Binding of an antibody Fv to Competence protein J

The target was Competence protein J (ComJ), whose residues carry no prefix here: MNNKNIQTVDLLITHSQILLRSRDYDEKLSQWGKGNVSQGAVIHKDYVIFDPLPEDAFGANVNIKIENTFNLDENAQRCIVVPFFITDKNKLQVASATEKFDININVTNKTYSLYYEICEGDEIYYNFTLVPEKDTVTAKFLLDDPWGGKKDNPLKEGVF

The starting Fv, with heavy (H:) and light (L:) chains each numbered sequentially, was: VH: EVQLVESGGGLVQPGGSLRLSCAASGFDFIAFFIHWVRQSPGKGLEWVARIKPFDGNTRYADSVKGRFTISADTSKNTAYLQMNSLRAEDTAIYYCSRAQYFNPEPGDYWGQGTLVTVSS VL: DIQMTQSPILLSASVGDRVTITCRASQDIQDFLAWYQQRTNGSPRLLIYSASKLQSGVPSRFSGSRSGTDFTLTISSLQPEDIADYYCQQDYGYPLTFGAGTKVEIK

Here is the predicted structure of the unmutated complex.
């Protein structure tokens, strides 16, 4: 309902993937190589897939937000930043393998820094935070995490 | 060539335990889900459990929760099914299969199966 | 749980016949349906995934289709080596569930 700067969905995450994309589903962009499995992500310009790691077949809250500056969630266990391009704002979607939600937030820019967070409060939840890109960002981890992420280590784009 | 080889089946009394092994070769073990699926004349094919070897994340059928534990040793490319508190209805041929991470994730290679018989 | 209702239970046909096996899901599962073949004393073998996509190495006489929650496996010209049990399986959600199977035999 609210399409200002935040939208929250209850996403069923069943096949070890959670996506943010600004285009239609594309099976070729949805492929995972062994390097992608190890880093927990498949990164394309306008189509990004993350391993949710604490996986649940029941729903998890996913917050999709636009902010002028990024503030790390106090419950974040993993945090990754990637560059993200809005190809079609009318096709901005968060998805899993089994369902998708159209995201109607106030997108005014073509390029963003996307911050992905796996958060553990009383339950697991996820944040996708879009920050208008002022400078080029490279894909990297922002936290040391229990799944092999190391702060400032880069992630590789594409399938590998 | 992709291979999955199950072992560890046998005859066991009700309340007993068995550990099944699924030895994998010919593929990158951490890049696939490993499933256990069992087959019996009365219930046909029944999914039992799944493991994600990269991080050890697991899922279980309700009929086996609390009794069975799936695990993996990535250094040996082997998945295991520890079966405790066995019941007669657990009698089946147990298969392991692999599935890709992306969708859909059906079992594209299966082992030959190992027979578990739970009988007094 | 998602129930998969498979029919017929038994199918007798001649070599060269076109045979059709159907599977109905108890809810919408999109295209998350697979078809398996299991020969006597054999393991399941994946034939079709994503409702209609042919697995590598599977003969082209096998095909799959979807209409809503109804799924069809078709063998365009039955061969002697196609004598087997056939199972559908949904991978839309856990628990993963299978149809009860269809036995295909030569009459």
């Amino acid at each position: 309902m609210n399409n200002k700067n935040i939208q929250t969905v209850d996403l069923l995450i069943t096949h070890s993937q959670i996506l943010l994309r600004s285009r239609d589903y594309d099976e070729k962009l949805s492929q995972w190589g062994k390097g992608n499995v190890s880093q927990g992500a498949v990164i394309h310009k306008d189509y990004v897939i993350f391993d949710p790691l604490p996986e649940d077949a029941f729903g998890a809250n996913v917050n999709i937000k636009i902010e002028n500056t990024f503030n790390l969630d106090e419950n974040a266990q993993r945090c990754i930043v990637v560059p993200f391009f809005i190809t079609d704002k009318n096709k901005l979607q968060v998805a899993s393998a089994t369902e998708k939600f159209d995201i109607n937030i106030n997108v005014t820019n073509k390029t963003y820094s996307l911050y992905y967070e796996i958060c553990e409060g009383d339950e697991i939840y996820y944040n996708f935070t879009l920050v208008p890109e002022k400078d080029t960002v490279t894909a990297k981890f922002l936290l040391d995490d229990p799944w092999g992420g190391k702060k400032d280590n880069p992630l590789k784009e594409g399938v590998f | 060539e992709v291979q999955l080889v199950e072992s560890g089946g046998g005859l066991v009394q009700p309340g007993g335990s068995l550990r099944l092994s699924c030895a994998a070769s010919g593929f990158d073990f951490i890049a696939f889900f490993i499933h256990w699926v069992r087959q019996s004349p009365g219930k046909g094919l029944e999914w039992v459990a799944r493991i994600k070897p990269f991080d050890g994340n697991t899922r279980y059928a309700d009929s086996v929760k609390g009794r069975f534990t799936i695990s993996a040793d990535t250094s040996k490319n082997t998945a295991y099914l520890q079966m405790n508190s066995l019941r007669a209805e657990d009698t089946a041929i147990y298969y392991c299969s692999r599935a890709q991470y992306f969708n859909p994730e059906p079992g594209d290679y299966w082992g030959q199966g190992t027979l578990v018989t739970v009988s007094s | 749980d998602i129930q998969m209702t498979q029919s017929p239970i038994l199918l007798s046909a001649s070599v060269g016949d076109r045979v059709t096996i159907t599977c109905r899901a108890s809810q919408d599962i999109q295209d998350f349906l697979a078809w398996y073949q299991q020969r006597t004393n054999g393991s399941p073998r994946l034939l079709i995934y994503s409702a209609s996509k042919l697995q590598s190495g599977v003969p082209s006489r096998f095909s799959g289709s979807r209409s809503g929650t109804d799924f069809t496996l078709t063998i365009s010209s039955l061969q002697p080596e196609d004598i087997a049990d056939y199972y559908c399986q949904q991978d839309y959600g856990y628990p993963l569930t299978f149809g009860a199977g269809t036995k295909v035999e030569i009459k």

All structures and binding outcomes described here were predicted by computation, and none was measured.

Trial 1. The change L:Tyr92→Phe, in CDR-L3, left predicted affinity essentially level with that of the parent (the best design so far, here the starting Fv). The tyrosine had packed against Thr98 in a target loop, and the phenylalanine did the same. The two side chains differ only by a hydroxyl group, which appeared to add little to this contact. The parent was retained.

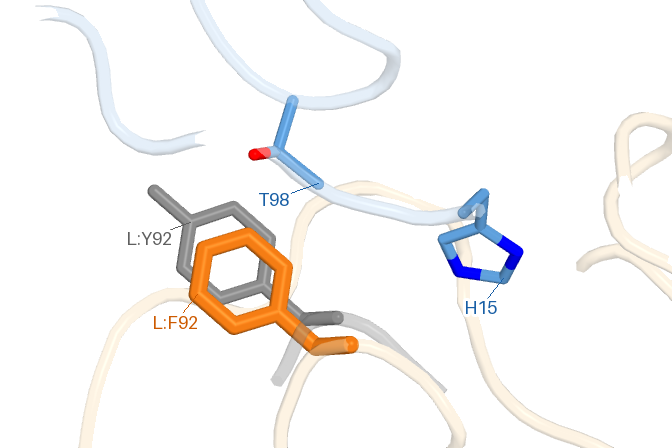
L:Tyr92→Phe is shown with target His15 and Thr98, with the old side chain in gray, the new one in orange and target residues in blue. The close-ups each come from a single predicted structure, whose polar contacts are dashed; the discussion ignores those that don't recur across predictions.

Trial 2. With H:Asp28→Asn + L:Asp91→Gly, predicted affinity fell sharply. In the parent, H:Asp28 of CDR-H1 lay against the helical residue Lys34 and formed a salt bridge with it, while L:Asp91 of CDR-L3 took part in a backbone hydrogen bond with His15. Asparagine lacks the charge needed for a salt bridge, and glycine can loosen a loop backbone. Either could have mattered, but the variant could not be placed reliably on the target, and the pair was discarded without the effects being separated.

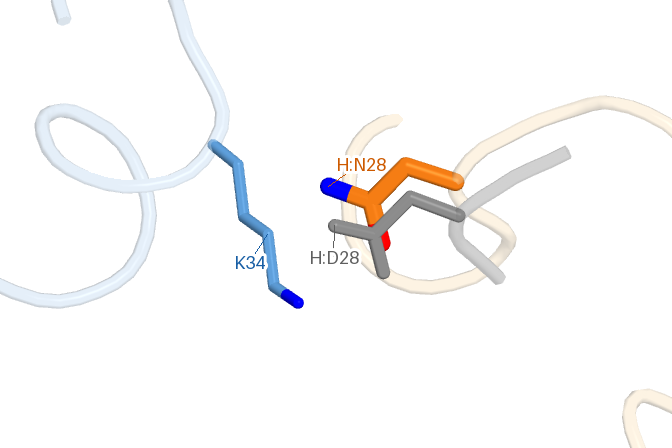
H:Asp28→Asn is shown with target Lys34.

Trial 3. The combination H:Lys52→Gln + H:Phe102→Met was strongly disfavored by the calculation. H:Lys52, in CDR-H2, had made a hydrogen bond to Ser16 and a salt bridge with Asp51, and H:Phe102, in CDR-H3, had rested against Trp32. Glutamine can donate hydrogen bonds but carries no charge, and methionine is hydrophobic but has no flat aromatic face. No dependable model of the complex emerged, so the share of each change was unknown. Neither was kept.

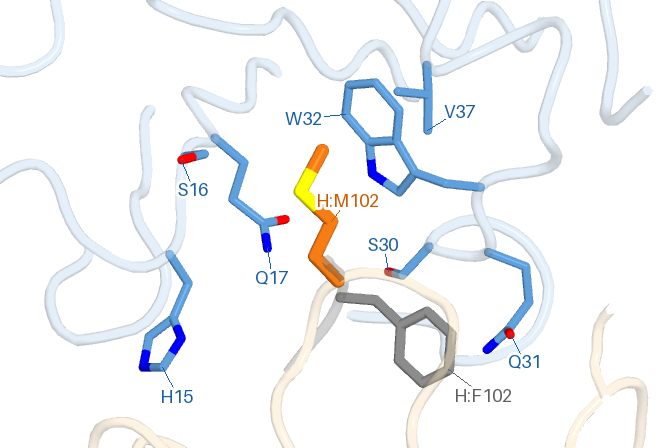
H:Phe102→Met is shown with target His15, Ser16, Gln17, Ser30, Gln31, Trp32 and Val37.

Trial 4. H:Tyr101→Ser, in CDR-H3, ranked lower than the parent. The tyrosine had packed against Val37, a nonpolar side chain on a target helix. Serine preserves a hydroxyl group but has neither the reach nor the hydrophobic surface of the ring. Loss of that packing was a likely explanation, although the position of the variant on the target was uncertain. The tyrosine stayed.

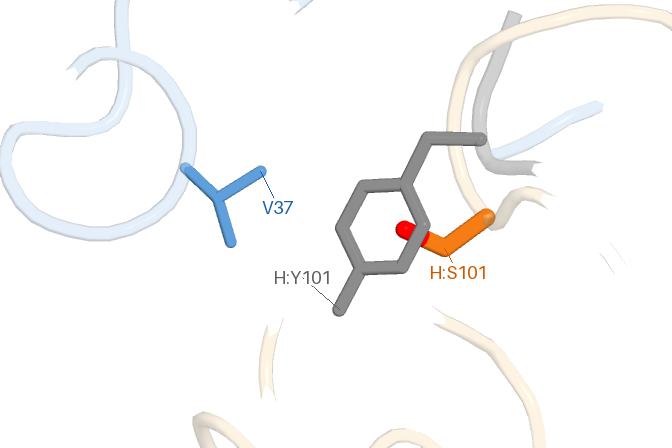
H:Tyr101→Ser is shown with target Val37.

Trial 5. For H:Lys52→Asn, predicted affinity was much lower. The short, neutral amide replaced the long, charged side chain that had reached Ser16 and Asp51, and no reliable binding arrangement was found. Here the cost could be assigned to position 52 alone. The lysine's charge may have been especially useful because the binder's own H:Asp55 also lay near Asp51, and a cation could offset the repulsion between them. This reading also fitted the glutamine variant of trial 3, and the lysine was retained.

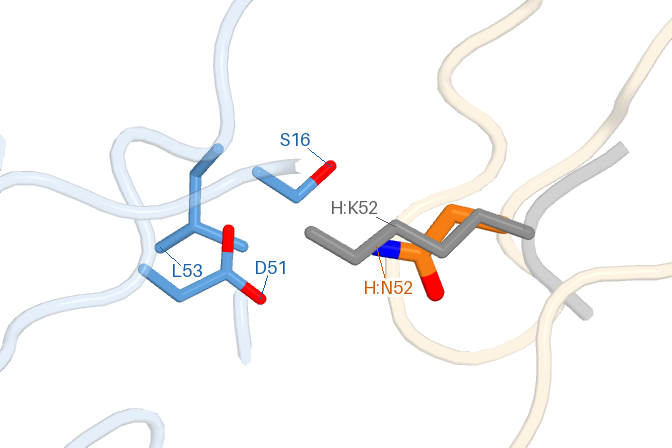
H:Lys52→Asn is shown with target Ser16, Asp51 and Leu53.

Trial 6. Predicted affinity fell with H:Tyr101→Ala. A methyl group took the place of the ring that had covered Val37, and the modelled complex was again uncertain. Since nonpolar alanine and polar serine both ranked lower, the likely common cause was the missing bulk of the ring. The parent was unchanged.

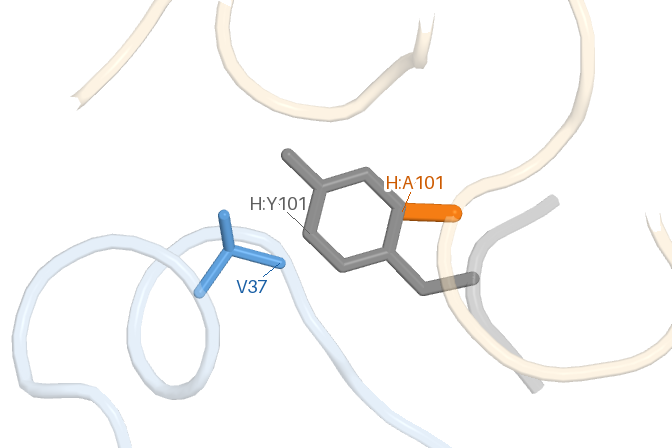
H:Tyr101→Ala is shown with target Val37.

Trial 7. The pair H:Phe33→Ser + L:Asp91→Asn ranked far below the parent. H:Phe33, in CDR-H1, had only grazed Ser16, and L:Asp91 had engaged His15 through a backbone hydrogen bond, which asparagine could in principle preserve. These contacts did not readily explain so large a decline, and the variant gave no trustworthy structure to inspect. The phenylalanine may have supported neighboring loops, but its role was not isolated. Both changes were dropped.

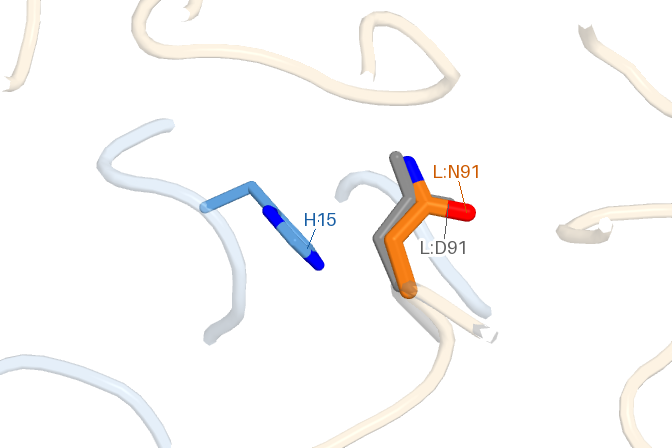
L:Asp91→Asn is shown with target His15.

Trial 8. With H:Glu105→Asn, in CDR-H3, predicted affinity rose. The glutamate had made no persistent contact with the target, whereas the asparagine packed against His15 and formed a hydrogen bond with it. An amide can both donate and accept hydrogen bonds, which suits an imidazole partner, and the shorter side chain apparently fitted the space available. Removing a negative charge may also have helped against a target with several acidic residues at the site. This variant became the parent.

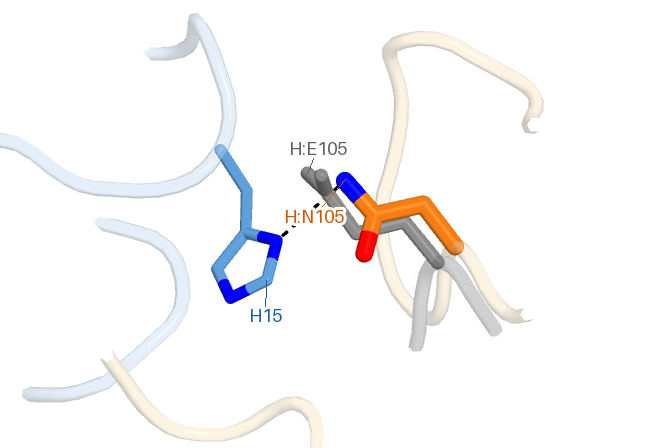
H:Glu105→Asn is shown with target His15.

Trial 9. The changes H:Asn57→Thr + H:Phe102→Ile lowered predicted affinity greatly. H:Asn57, in CDR-H2, had lain against Glu55, and H:Phe102 against Trp32. Both replacements branch close to the backbone, and isoleucine cannot reproduce the broad face of an aromatic ring. The variant had no well-defined position on the target and was set aside. As in trial 3, loss of the ring at position 102 accompanied a large decline, but a second change again prevented a firm attribution.

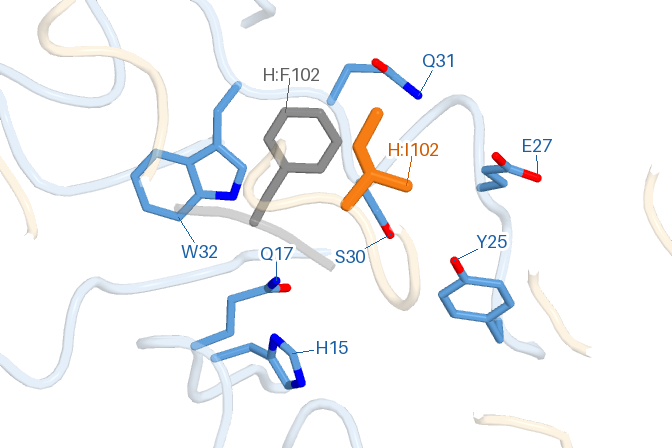
H:Phe102→Ile is shown with target His15, Gln17, Tyr25, Glu27, Ser30, Gln31 and Trp32.

Trial 10. H:Asn57→Thr + H:Asn105→Gln was disfavored by the calculation. Threonine gave up the packing on Glu55 and merely brushed Leu53. Glutamine lost both the hydrogen bond and the packing with His15, while H:Phe102 picked up a contact with Gln17. Glutamine has the same amide as asparagine but the length of the original glutamate, which suggested that length mattered for meeting His15. The threonine could also have contributed to the decline, and neither change was carried forward.

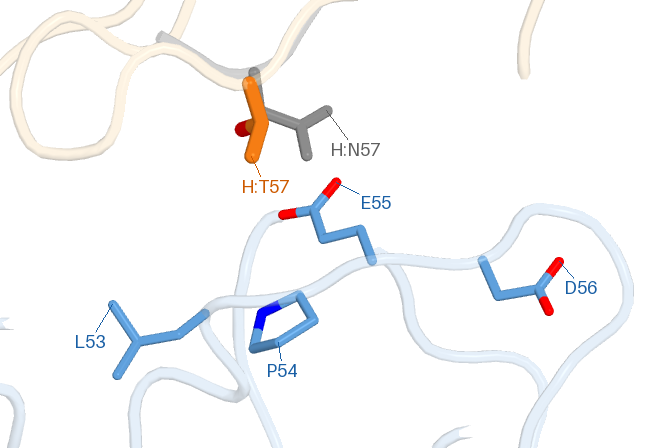
H:Asn57→Thr is shown with target Leu53, Pro54, Glu55 and Asp56.

Trial 11. After the single change H:Asp28→Lys, predicted affinity was far lower. The aspartate had packed against Lys34 and paired with its charge. Reversing the binder's charge would replace that attraction with repulsion, a plausible cause even though the variant could not be positioned with confidence. The result was consistent with trial 2, in which the same acid had been neutralized. The aspartate was kept.

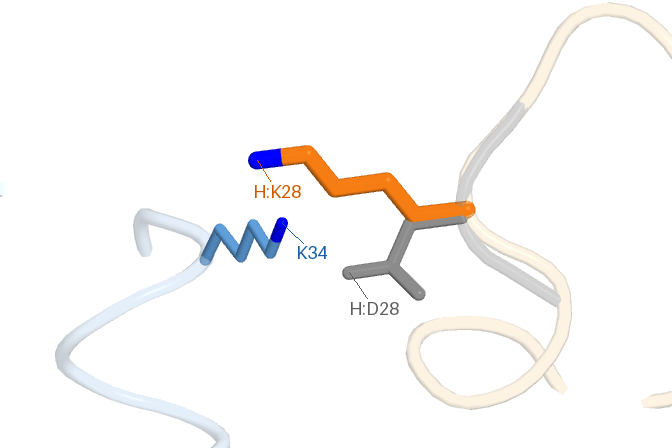
H:Asp28→Lys is shown with target Lys34, with the variant laid onto the pose of the earlier design.

Trial 12. H:Asn57→Arg + H:Pro106→Val raised predicted affinity substantially. Where asparagine had only packed on Glu55, arginine lay along Leu53 and Glu55, formed a salt bridge with Asp51 and donated a hydrogen bond to the Leu53 backbone. Neither proline nor valine at position 106, in CDR-H3, had a lasting target contact. Elsewhere, H:Phe102 moved from Trp32 to Glu27 and Ser30, and H:Ala31 gained packing against Lys34. The arginine suited its acidic surroundings, but replacing the proline may also have let CDR-H3 settle differently, so neither change could be given sole credit. Both passed into the new parent.

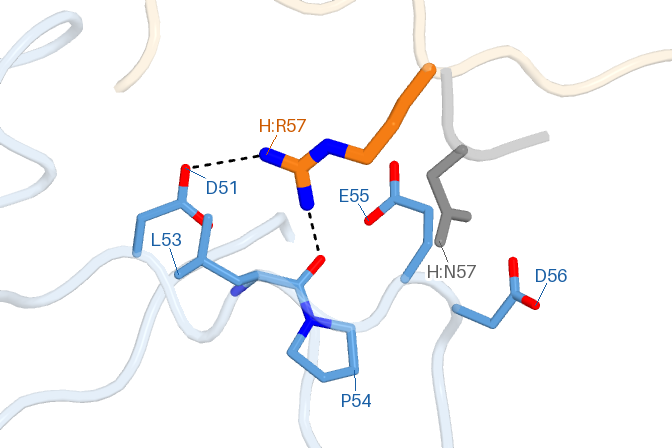
H:Asn57→Arg is shown with target Asp51, Leu53, Pro54, Glu55 and Asp56.

Trial 13. With H:Ile30→Leu + L:Tyr49→Ile, the design ranked much lower. H:Ile30, in CDR-H1, had packed against Lys34, and the framework residue L:Tyr49 had both packed against Glu27 and hydrogen-bonded to it. Leucine keeps the size of isoleucine but alters its branching, while isoleucine at position 49 offers neither a ring nor a hydroxyl. The light-chain change was chemically the more drastic, although no credible complex was obtained and the two were not tested apart. The parent was retained.

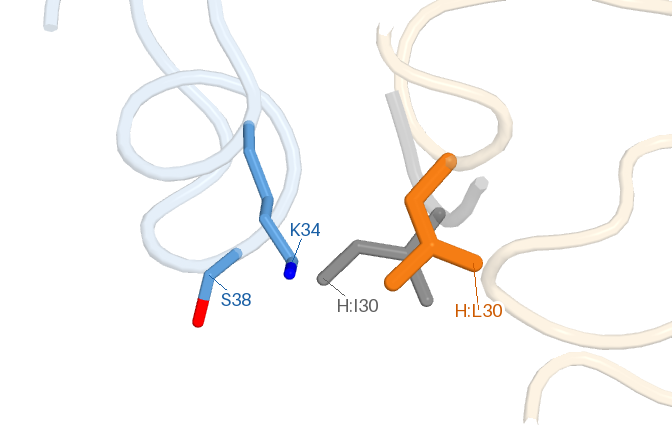
H:Ile30→Leu is shown with target Lys34 and Ser38.

Trial 14. The pair H:Arg57→Ala + L:Tyr92→Phe was favored by the calculation over the parent. Alanine made no stable target contact, giving up the salt bridge with Asp51, the hydrogen bond to Leu53 and the packing on Leu53 and Glu55. L:Phe92 preserved the tyrosine's backbone hydrogen bond with His15 and its packing on Thr98. These contacts did not explain the gain, and the same light-chain change had been neutral on an earlier parent in trial 1. The arginine's interactions were evidently dispensable in this setting, a caution against crediting them with the result of trial 12. Both changes were carried forward.

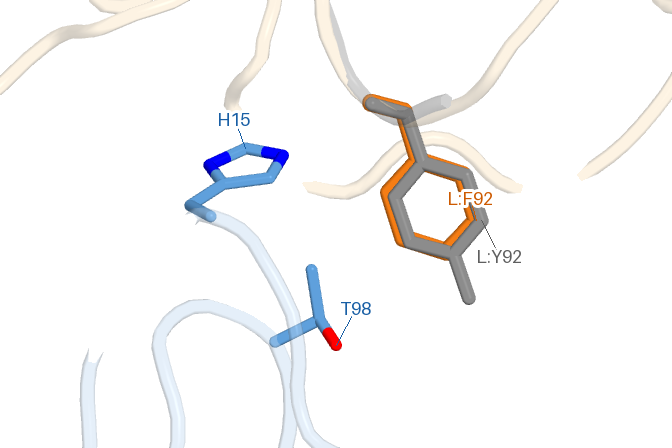
L:Tyr92→Phe is shown with target His15 and Thr98.

Trial 15. For H:Arg59→Tyr + L:Asp91→Ala, predicted affinity was about the same as the parent's. H:Arg59, in CDR-H2, had formed a salt bridge with Asp56, which the tyrosine only skimmed. L:Ala91 maintained the backbone hydrogen bond with His15, as a main-chain interaction allows. Unless the effects cancelled, neither original side chain was essential here. The declines in trials 2 and 7 may therefore have come from the accompanying changes, or from glycine and asparagine in particular. The parent was not replaced.

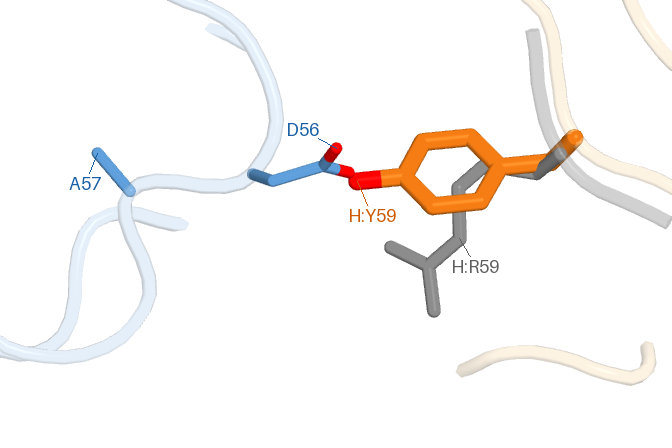
H:Arg59→Tyr is shown with target Asp56 and Ala57.

The best design overall came from trial 14 and differed from the start by H:Asn57→Ala + H:Glu105→Asn + H:Pro106→Val + L:Tyr92→Phe. Its predicted affinity was much higher than that of the starting Fv, and its interface was modelled with confidence.

Its sequence was: VH: EVQLVESGGGLVQPGGSLRLSCAASGFDFIAFFIHWVRQSPGKGLEWVARIKPFDGATRYADSVKGRFTISADTSKNTAYLQMNSLRAEDTAIYYCSRAQYFNPNVGDYWGQGTLVTVSS VL: DIQMTQSPILLSASVGDRVTITCRASQDIQDFLAWYQQRTNGSPRLLIYSASKLQSGVPSRFSGSRSGTDFTLTISSLQPEDIADYYCQQDFGYPLTFGAGTKVEIK

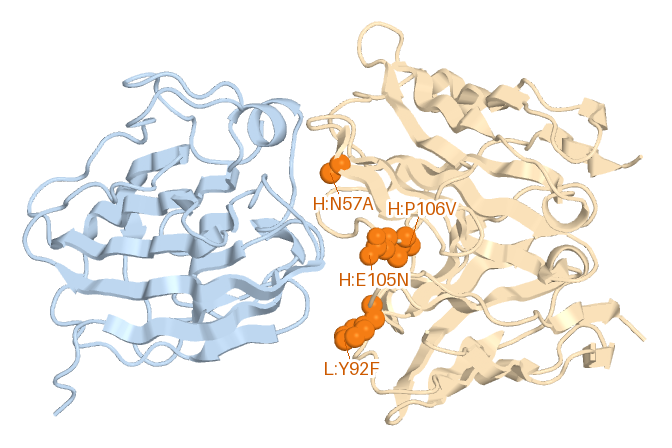
The whole final complex is shown with the target in pale blue, the binder in pale orange and the side chains that differ from the start as orange spheres.

Against ComJ, the predictions favored four features with support from single changes. These were an acid at H:28 beside Lys34, a lysine at H:52 paired with Asp51, a large ring at H:101 over Val37 and Trp32, and a short neutral amide at H:105 hydrogen-bonded to His15. Paired changes gave weaker support for an aromatic residue at H:102, finally lying against Glu27, Ser30 and Gln31, and for keeping H:Phe33, H:Ile30 and L:Tyr49, the last a partner of Glu27.

The final model also placed H:Phe54 on Val37, Ser38 and Leu53, H:Arg50 at Asp56, L:Lys53 at Glu27, and L:Gln30 and L:Phe32 at Thr98, but these positions were never varied. The calculation accepted either tyrosine or phenylalanine at L:92 and, in paired changes, alanine at H:57 or L:91, tyrosine at H:59 and valine at H:106. It disfavored a positive charge facing Lys34, a neutral amide at H:52, small residues at H:101 and designs with a longer side chain at H:105.